# Fitting a nanobody to a fungal ferroxidase

The site on this Tremellomycetes ferroxidase posed a mixed chemical problem. A loop of small residues offered backbone groups for hydrogen bonding, while a nearby helical stretch interspersed hydrophobic side chains with serines and glutamates. A binder had to cover nonpolar surface without leaving polar groups cut off from water and unpaired.

Target sequence: MTTEEYERVSERDMDTLHENLEILCEDFGQGDWEVEYSSGVMNLTIPSHGTYVINKQPPNQQIWISSPVSGPSRFDYVGSEEEGRWVHHRRPEVKLGELLDSEMREILSSEGVDGKEWAGTGLR

Starting nanobody (VHH): QVQLVESGGGLVQAGDSLRLSCAASGRTSSLFGMAWFRQAPGKEREFVAAIIFLFGFTYYADSVRGRFTISKDNAKNTVNLRMNSLKSEDTAIYYCAAAKGPRYPWSSIPESEFYWGQGTQVTVSS

The two are predicted to dock like this:
């Protein structure tokens, strides 16, 4: 994909993620969960579990994550700009949106919160 | 409350293979994953391998990477550790552990964050 295509899809999806993680923190996060997004790097702090770091990696045309649940992972964008998905670099059955949705709902469940009311990250 | 039962330990020759199993019972629906730790005489307990239940991600200590394989039985809360190309330095008591909550890396999780099995002895003779 071109540099311009990467910047469009990555920024679109990071913005979508940021918006939905703000909702996660505000509506479900017990007052002490925080999310910040600056300079291509997103930090979601969950005091009881640790911090997600989610960042754009333009040289590789990837999104990288550091998860307090599953550790580091790297994702490639696969498909068209409108219909593509971020796919795990080594596990093509694993999609970024599904991974984050599942992990964060599991964290909510471990704290006694019904995460079904949270709409998820908004990533496919 | 979770109970863990290890099986499969024993005495083998260097170069042999062994398969350890760990069955979890009780309130297992809240478990995030399972791991194997080991403790040789006079040493601290050390991380060997782990598997996370969500997407089946696996993690290995450098000393066993490429020789050991951790896997989960999808129908049960049972994990297996297949140990190939065993060496005398693999001699230890192997403990099954189940994680009470999500935390990475596995080697830095406090022991209080796990349920523990009783251990099974693996002895590798040269």
């Amino acid at each position: 994909m071109t540099t311009e295509e990467y910047e469009r899809v990555s920024e679109r999806d990071m913005d979508t993620l940021h918006e939905n993680l703000e909702i996660l923190c505000e509506d479900f996060g017990q007052g002490d969960w925080e999310v910040e997004y600056s300079s291509g790097v997103m930090n979601l702090t969950i005091p009881s579990h640790g911090t997600y770091v989610i960042n754009k990696q333009p040289p590789n045309q990837q999104i990288w994550i550091s998860s307090p649940v599953s550790g580091p992972s790297r994702f490639d964008y696969v498909g068209s700009e409108e219909e593509g998905r971020w796919v795990h670099h080594r596990r093509p059955e694993v999609k970024l949106g599904e991974l984050l949705d599942s992990e964060m709902r599991e964290i909510l469940s471990s704290e006694g919160v019904d995460g079904k009311e949270w709409a998820g990250t908004g990533l496919r | 409350q979770v109970q863990l039962v290890e099986s499969g330990g024993g005495l083998v020759q260097a170069g042999d293979s062994l398969r350890l199993s760990c069955a979890a019972s009780g309130r297992t629906s809240s478990l995030f994953g399972m791991a194997w730790f080991r403790q040789a005489p006079g040493k601290e307990r050390e991380f060997v391998a782990a598997i996370i239940f969500l997407f089946g991600f696996t993690y290995y200590a450098d000393s066993v990477r490429g020789r050991f394989t951790i896997s989960k039985d999808n129908a049960k809360n049972t994990v297996n550790l297949r140990m190939n190309s065993l060496k005398s330095e693999d001699t230890a008591i192997y403990y099954c552990a189940a994680a009470k909550g999500p935390r990475y890396p596995w080697s830095s999780i406090p022991e209080s964050e796990f349920y523990w099995g009783q251990g099974t002895q693996v002895t590798v003779s040269s």

All structures and effects on binding were computational predictions, not measurements. Residues are numbered sequentially along each chain, without an antibody numbering scheme.

At the start, the binder's CDR1 placed F32 against target helix residues E106 and S110. CDR2 reached from target loop residue S70 to helix residues L99, S102 and E103, while CDR3 lay along the target's P68–P72 loop.

## CDR2 and CDR3 around the target loop

Given the CDR2 mutation I52L, the binder was predicted to bind better. Isoleucine had rested against target S70, and leucine kept that contact while also reaching V69. Moving the side-chain branch outward probably let the same hydrophobic volume fit the valine better. This design became the current lead.

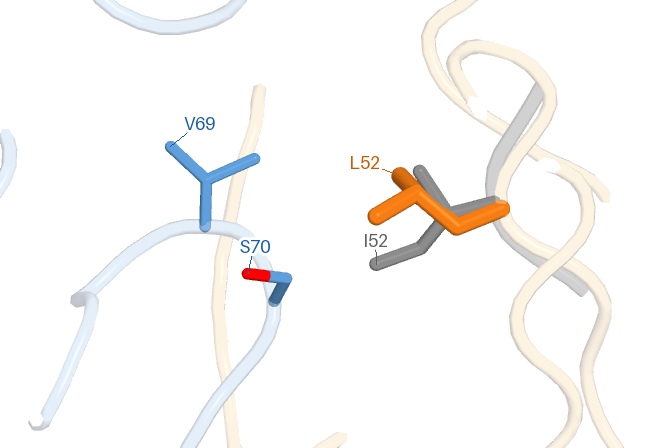
I52L beside target V69 and S70, with the old side chain gray, the new one orange and target residues blue. Here and below, any dashes link polar atoms that lie close in one sampled model; a bond that most other predictions lack is treated as absent in the text.

With E113Y in CDR3, modelled binding was greatly diminished. Neither side chain made steady contact with the target. Elsewhere, binder L52 and P102 lost target V69, and Y59 lost its packing against target S70, while binder F57, R103 and P105 gained target R91, H49 and V69, respectively. The effect seemed indirect, perhaps through the shape of CDR3.

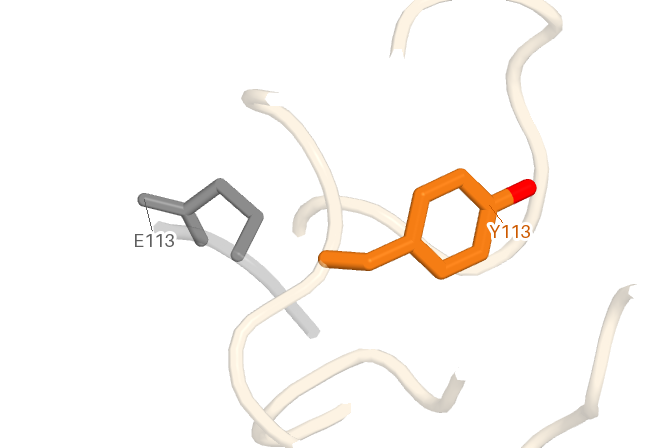
E113Y, with the old binder laid onto the new pose and no target residue close enough to draw.

Between the current lead and its Y59W variant, the better predicted binder was the lead. This CDR2 tyrosine had both leaned on target S70 and hydrogen-bonded to its backbone. Tryptophan kept only the packing, suggesting that a larger ring could not make up for a well-placed hydroxyl.

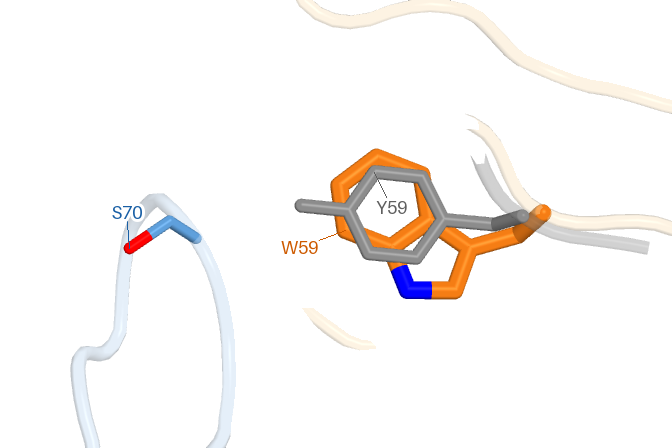
Y59W beside target S70.

For F53G in CDR2 together with Y104W in CDR3, predicted affinity was compromised. F53 had lacked a steady contact, and glycine only grazed target V69 and S70. W104 kept the backbone hydrogen bond with target P68 but traded packing on S70 for P68. Binder L31 gained contacts while F32, L52 and L54 lost some. Neither mutation could be blamed alone, and both were dropped.

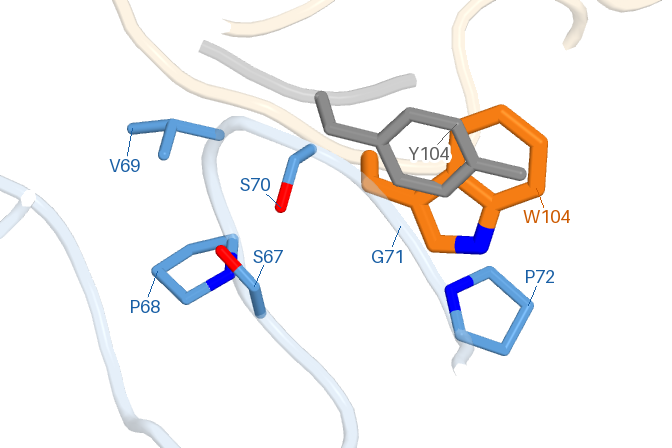
Y104W along the target loop from S67 to P72.

## CDR3 near the loop and CDR2 at the helix

Introduced into CDR3, R103L was a large setback for predicted binding. The arginine, hydrogen-bonded to the target S48 backbone in the starting design, only brushed S48, P68 and V69 in the current lead. Leucine just reached P68, the pose shifted, and binder Y59 and Y104 lost packing against target S70. A lightly engaged residue could apparently influence how the whole binder sat.

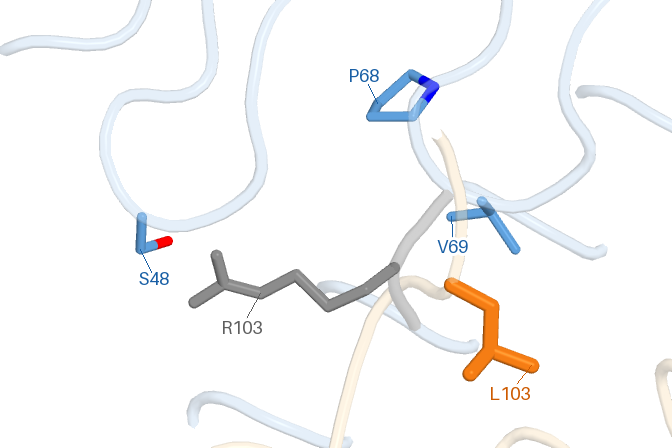
R103L near target S48, P68 and V69.

The CDR2 pair L54Y and F55T brought a large predicted loss of affinity. L54 had lain against target S102, E103 and E106, while F55 had covered target L99 and S102 and made a backbone hydrogen bond to R91. The variant could not be placed reliably. Crowding by tyrosine or lost hydrophobic cover with threonine could have been responsible.

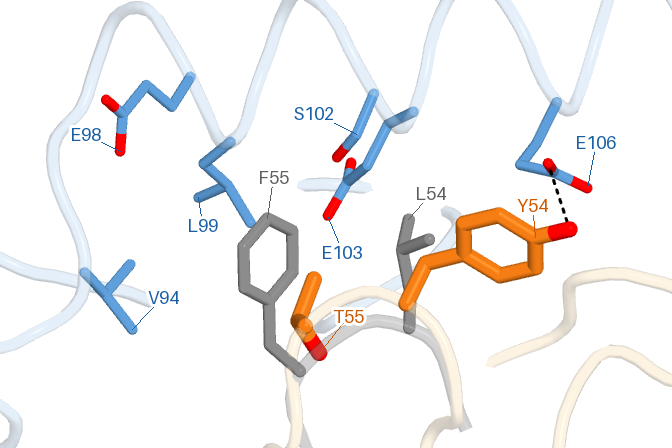
L54Y and F55T near target V94, E98, L99, S102, E103 and E106.

Given R103I, the binder was expected to bind worse. Isoleucine skimmed target P68 and V69 but missed S48, and binder Y59 again lost packing against target S70. The penalty was milder than with leucine, although both removed the charge, so side-chain shape probably mattered.

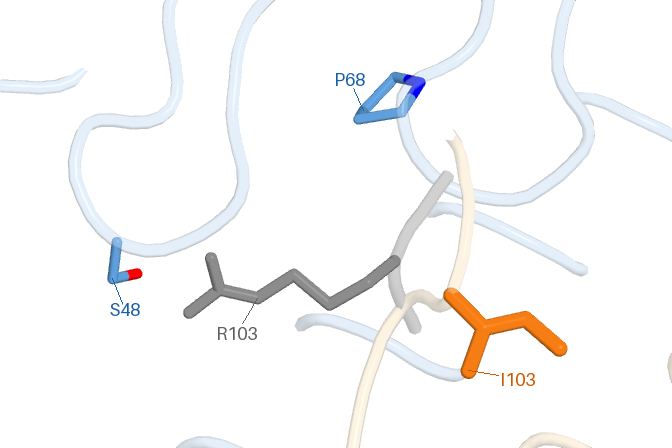
R103I near target S48 and P68.

With F55Y and R103V together, modelled binding was enhanced. Y55 kept the backbone hydrogen bond to target R91 and the contact with L99, exchanged S102 for V94, and added a hydrogen bond to the E98 backbone. V103 only grazed target P68. Binder F32 gained target V69 and I107, while F57 traded target L99 for R91. The new hydroxyl, the smaller residue at 103 or both may have helped. Both mutations were carried forward in the current lead.

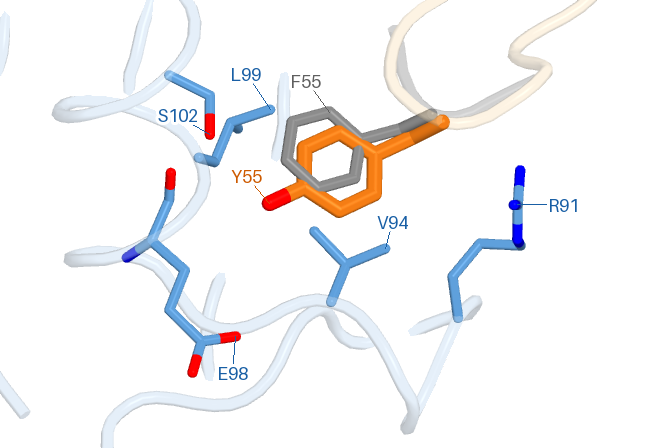
F55Y among target R91, V94, E98, L99 and S102.

## CDR1 and CDR3 beside the target loop

Of the current lead and its CDR1 variant F32M, the lead was by far the better predicted binder. F32 had bridged target V69 in the loop and E106, I107 and S110 in the helix. Methionine merely brushed target H49, and binder P102 lost target I107. A flexible chain apparently could not replace the broad, rigid ring.

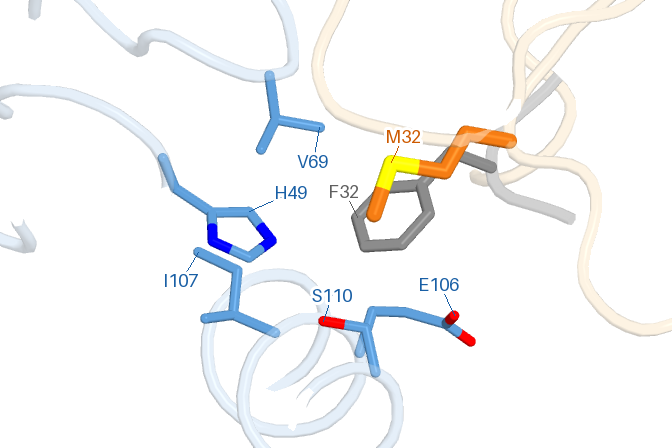
F32M with target H49, V69, E106, I107 and S110.

For V103A, predicted affinity improved. Both residues made only glancing contact with target P68, so the contacts did not explain the gain. Alanine may have let CDR3 settle with less strain. This design became the current lead.

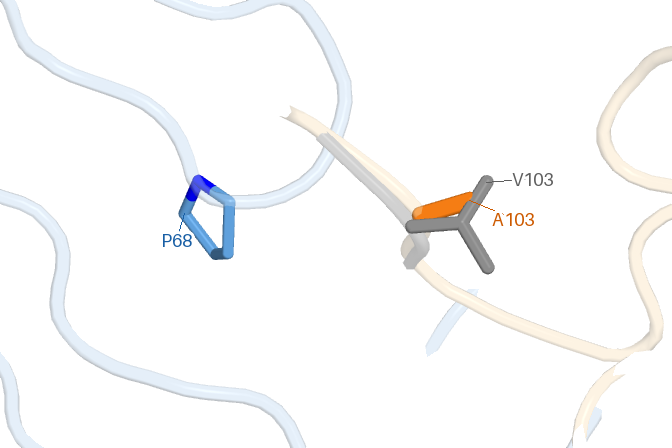
V103A near target P68.

## CDR2 across the helix and its neighbours

Introducing L54R was a major setback for computed binding. Leucine had rested on target S102 and E103, whereas the arginine variant had no dependable binding pose. Nearby glutamates might seem to invite a positive charge, but a salt bridge needs suitable geometry to repay the cost of shedding water, and that may have been lacking.

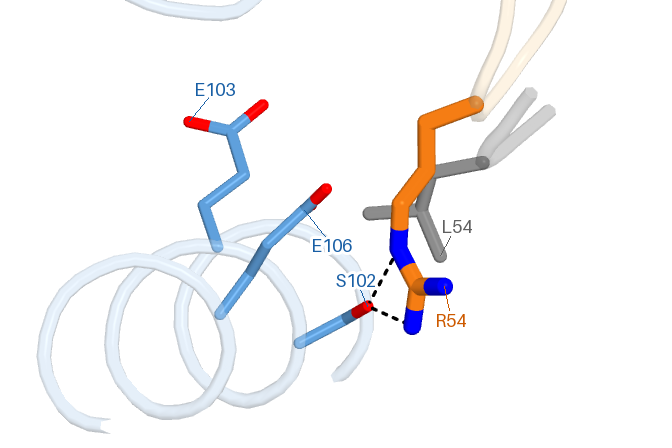
L54R beside target S102, E103 and E106.

For F57D, the prediction was a steep loss of affinity. The ring had nestled among target S70, H88, R91 and V94, and with aspartate no convincing complex emerged. Despite the nearby arginine, a short carboxylate probably could not stand in for so much packing surface.

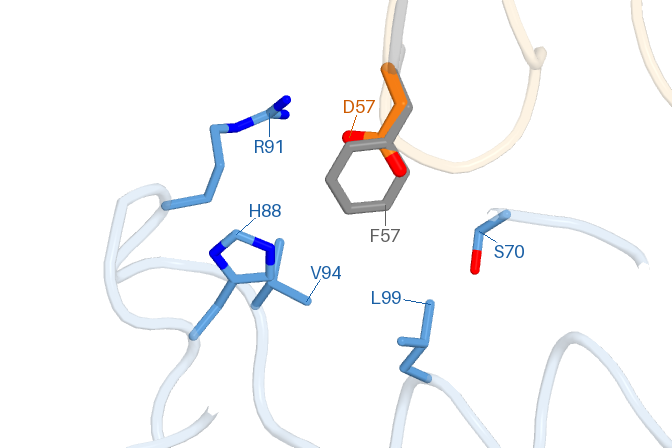
F57D laid onto the earlier design's pose, with target S70, H88, R91, V94 and L99.

Given L31F in CDR1 and L54D in CDR2, the binder was expected to bind far worse. L31 had only skimmed target E106, while L54 had contacted S102 and E103. The variant's placement was uncertain. Repulsion between aspartate and the target's glutamates was plausible, but a contribution from L31F could not be excluded.

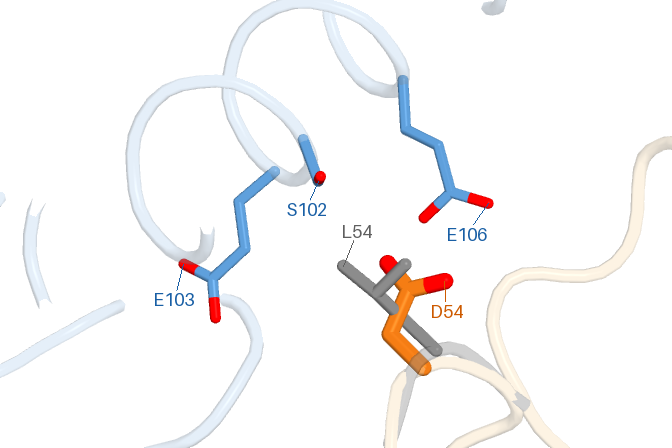
L54D laid onto the earlier design's pose, with target S102, E103 and E106.

With the reversion Y55F, modelled binding was sharply diminished. Y55 had covered target V94 and L99, with a backbone hydrogen bond to R91, and removing its hydroxyl left no trustworthy pose. The contacts did not fully explain this, since the bond to target E98 was no longer evident in the current lead and phenylalanine had served in earlier designs. The hydroxyl's value may have depended on the surrounding sequence.

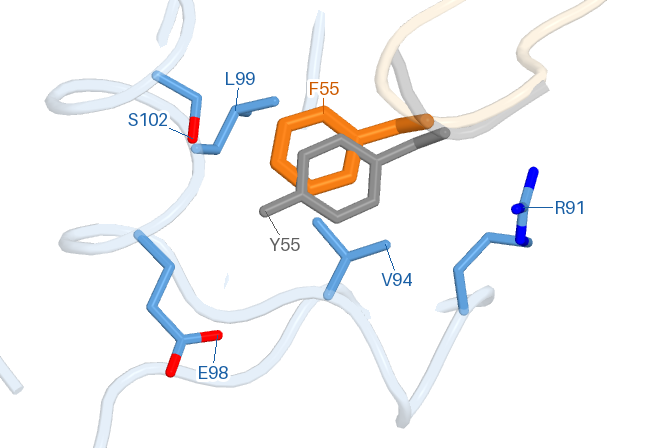
Y55F laid onto the earlier design's pose, with target R91, V94, E98, L99 and S102.

Between the current lead and the Y55L variant, the prediction strongly favored the lead. Leucine was hydrophobic enough to suit target V94 and L99, yet the complex could not be modelled with confidence. Taken with the phenylalanine result, this suggested that the lead relied on tyrosine's full reach or polar tip.

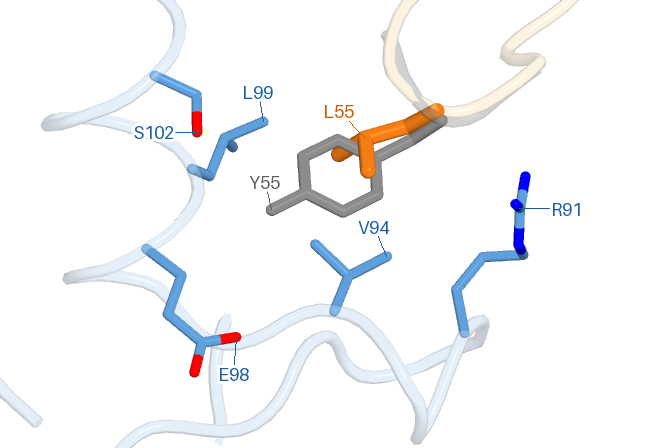
Y55L laid onto the earlier design's pose, with target R91, V94, E98, L99 and S102.

For F57S, predicted affinity was severely compromised. Serine removed the ring that had met target S70, H88, R91 and V94, and no reliable arrangement remained. Because a neutral residue also fared badly, lost packing offered an explanation common to serine and aspartate.

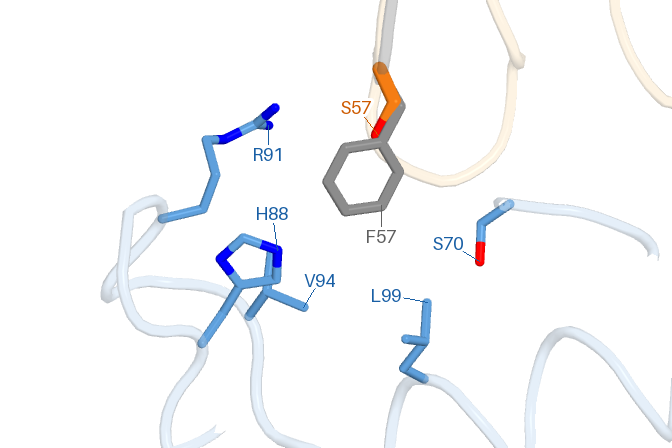
F57S laid onto the earlier design's pose, with target S70, H88, R91, V94 and L99.

## Packing along the target loop

Introduced into CDR3, Y104L was a large setback for predicted binding. Tyrosine had lain across target S70, G71 and P72 while its backbone paired with that of P68. The leucine variant found no clear pose. Leucine has the same backbone groups, so the flat ring probably helped hold this segment in place.

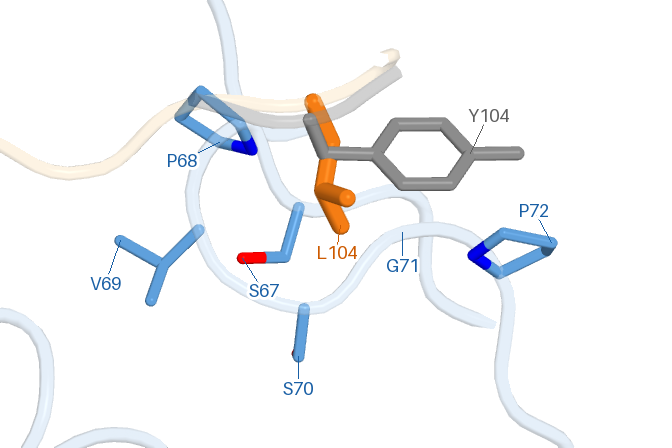
Y104L laid onto the earlier design's pose, with target S67 through P72.

For L52F in CDR2, the computed outcome was a large loss of affinity. Leucine had fitted against target V69 and S70, but phenylalanine left the binding mode unresolved. A space that accepted isoleucine and favored leucine may have been too tight for a ring.

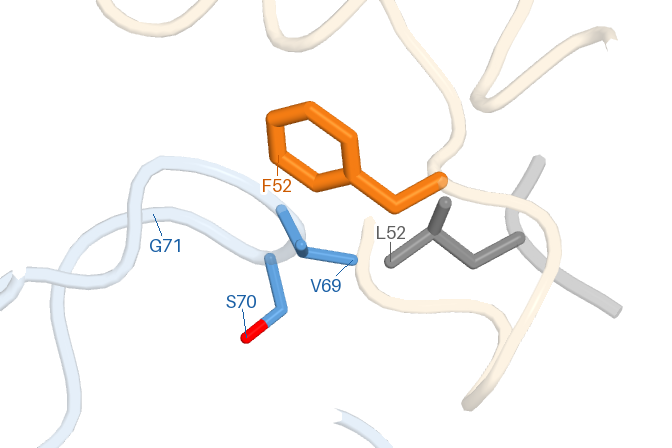
L52F beside target V69, S70 and G71.

## The whole interface

The best design carried I52L, F55Y and R103A, the last reached by way of valine. It was predicted to bind far better than the start, with a confidently modelled interface.

Final sequence: QVQLVESGGGLVQAGDSLRLSCAASGRTSSLFGMAWFRQAPGKEREFVAAILFLYGFTYYADSVRGRFTISKDNAKNTVNLRMNSLKSEDTAIYYCAAAKGPAYPWSSIPESEFYWGQGTQVTVSS

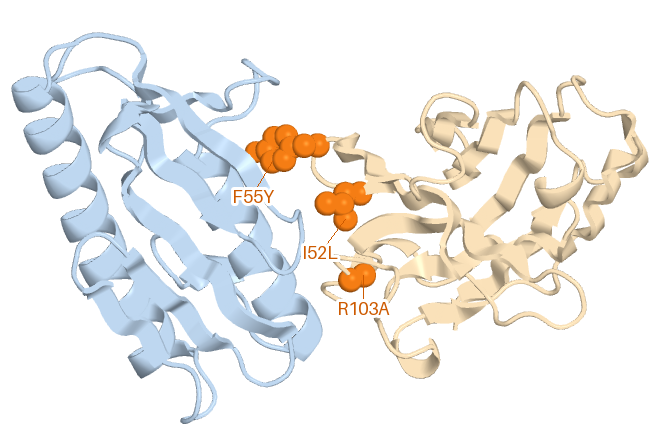
The final complex, with the target pale blue, the binder pale orange and side chains that differ from the start as orange spheres.

Along the target's loop, the predictions favored leucine at binder position 52 against V69 and S70, tyrosine at 59 to hydrogen-bond to the S70 backbone, and tyrosine at 104 to lie over S70–P72 while pairing backbones with P68. Binder F32 and P102 linked this loop to the helix through target V69 and I107. Toward the helix and its neighbours, the preferred binder residues were leucine at 54, tyrosine at 55 over target V94 and L99, and phenylalanine at 57 against target H88 and R91. Binder position 103 hardly met the target and did best as a small alanine.

The predictions argued against charge at binder position 54, small polar residues at 57, nonaromatic replacements at 32, 55 or 104, larger side chains at 52 or 59, and tyrosine in place of the noncontacting E113. Overall, they favored uncharged, closely fitted side chains supported by hydrogen bonds to the target's backbone.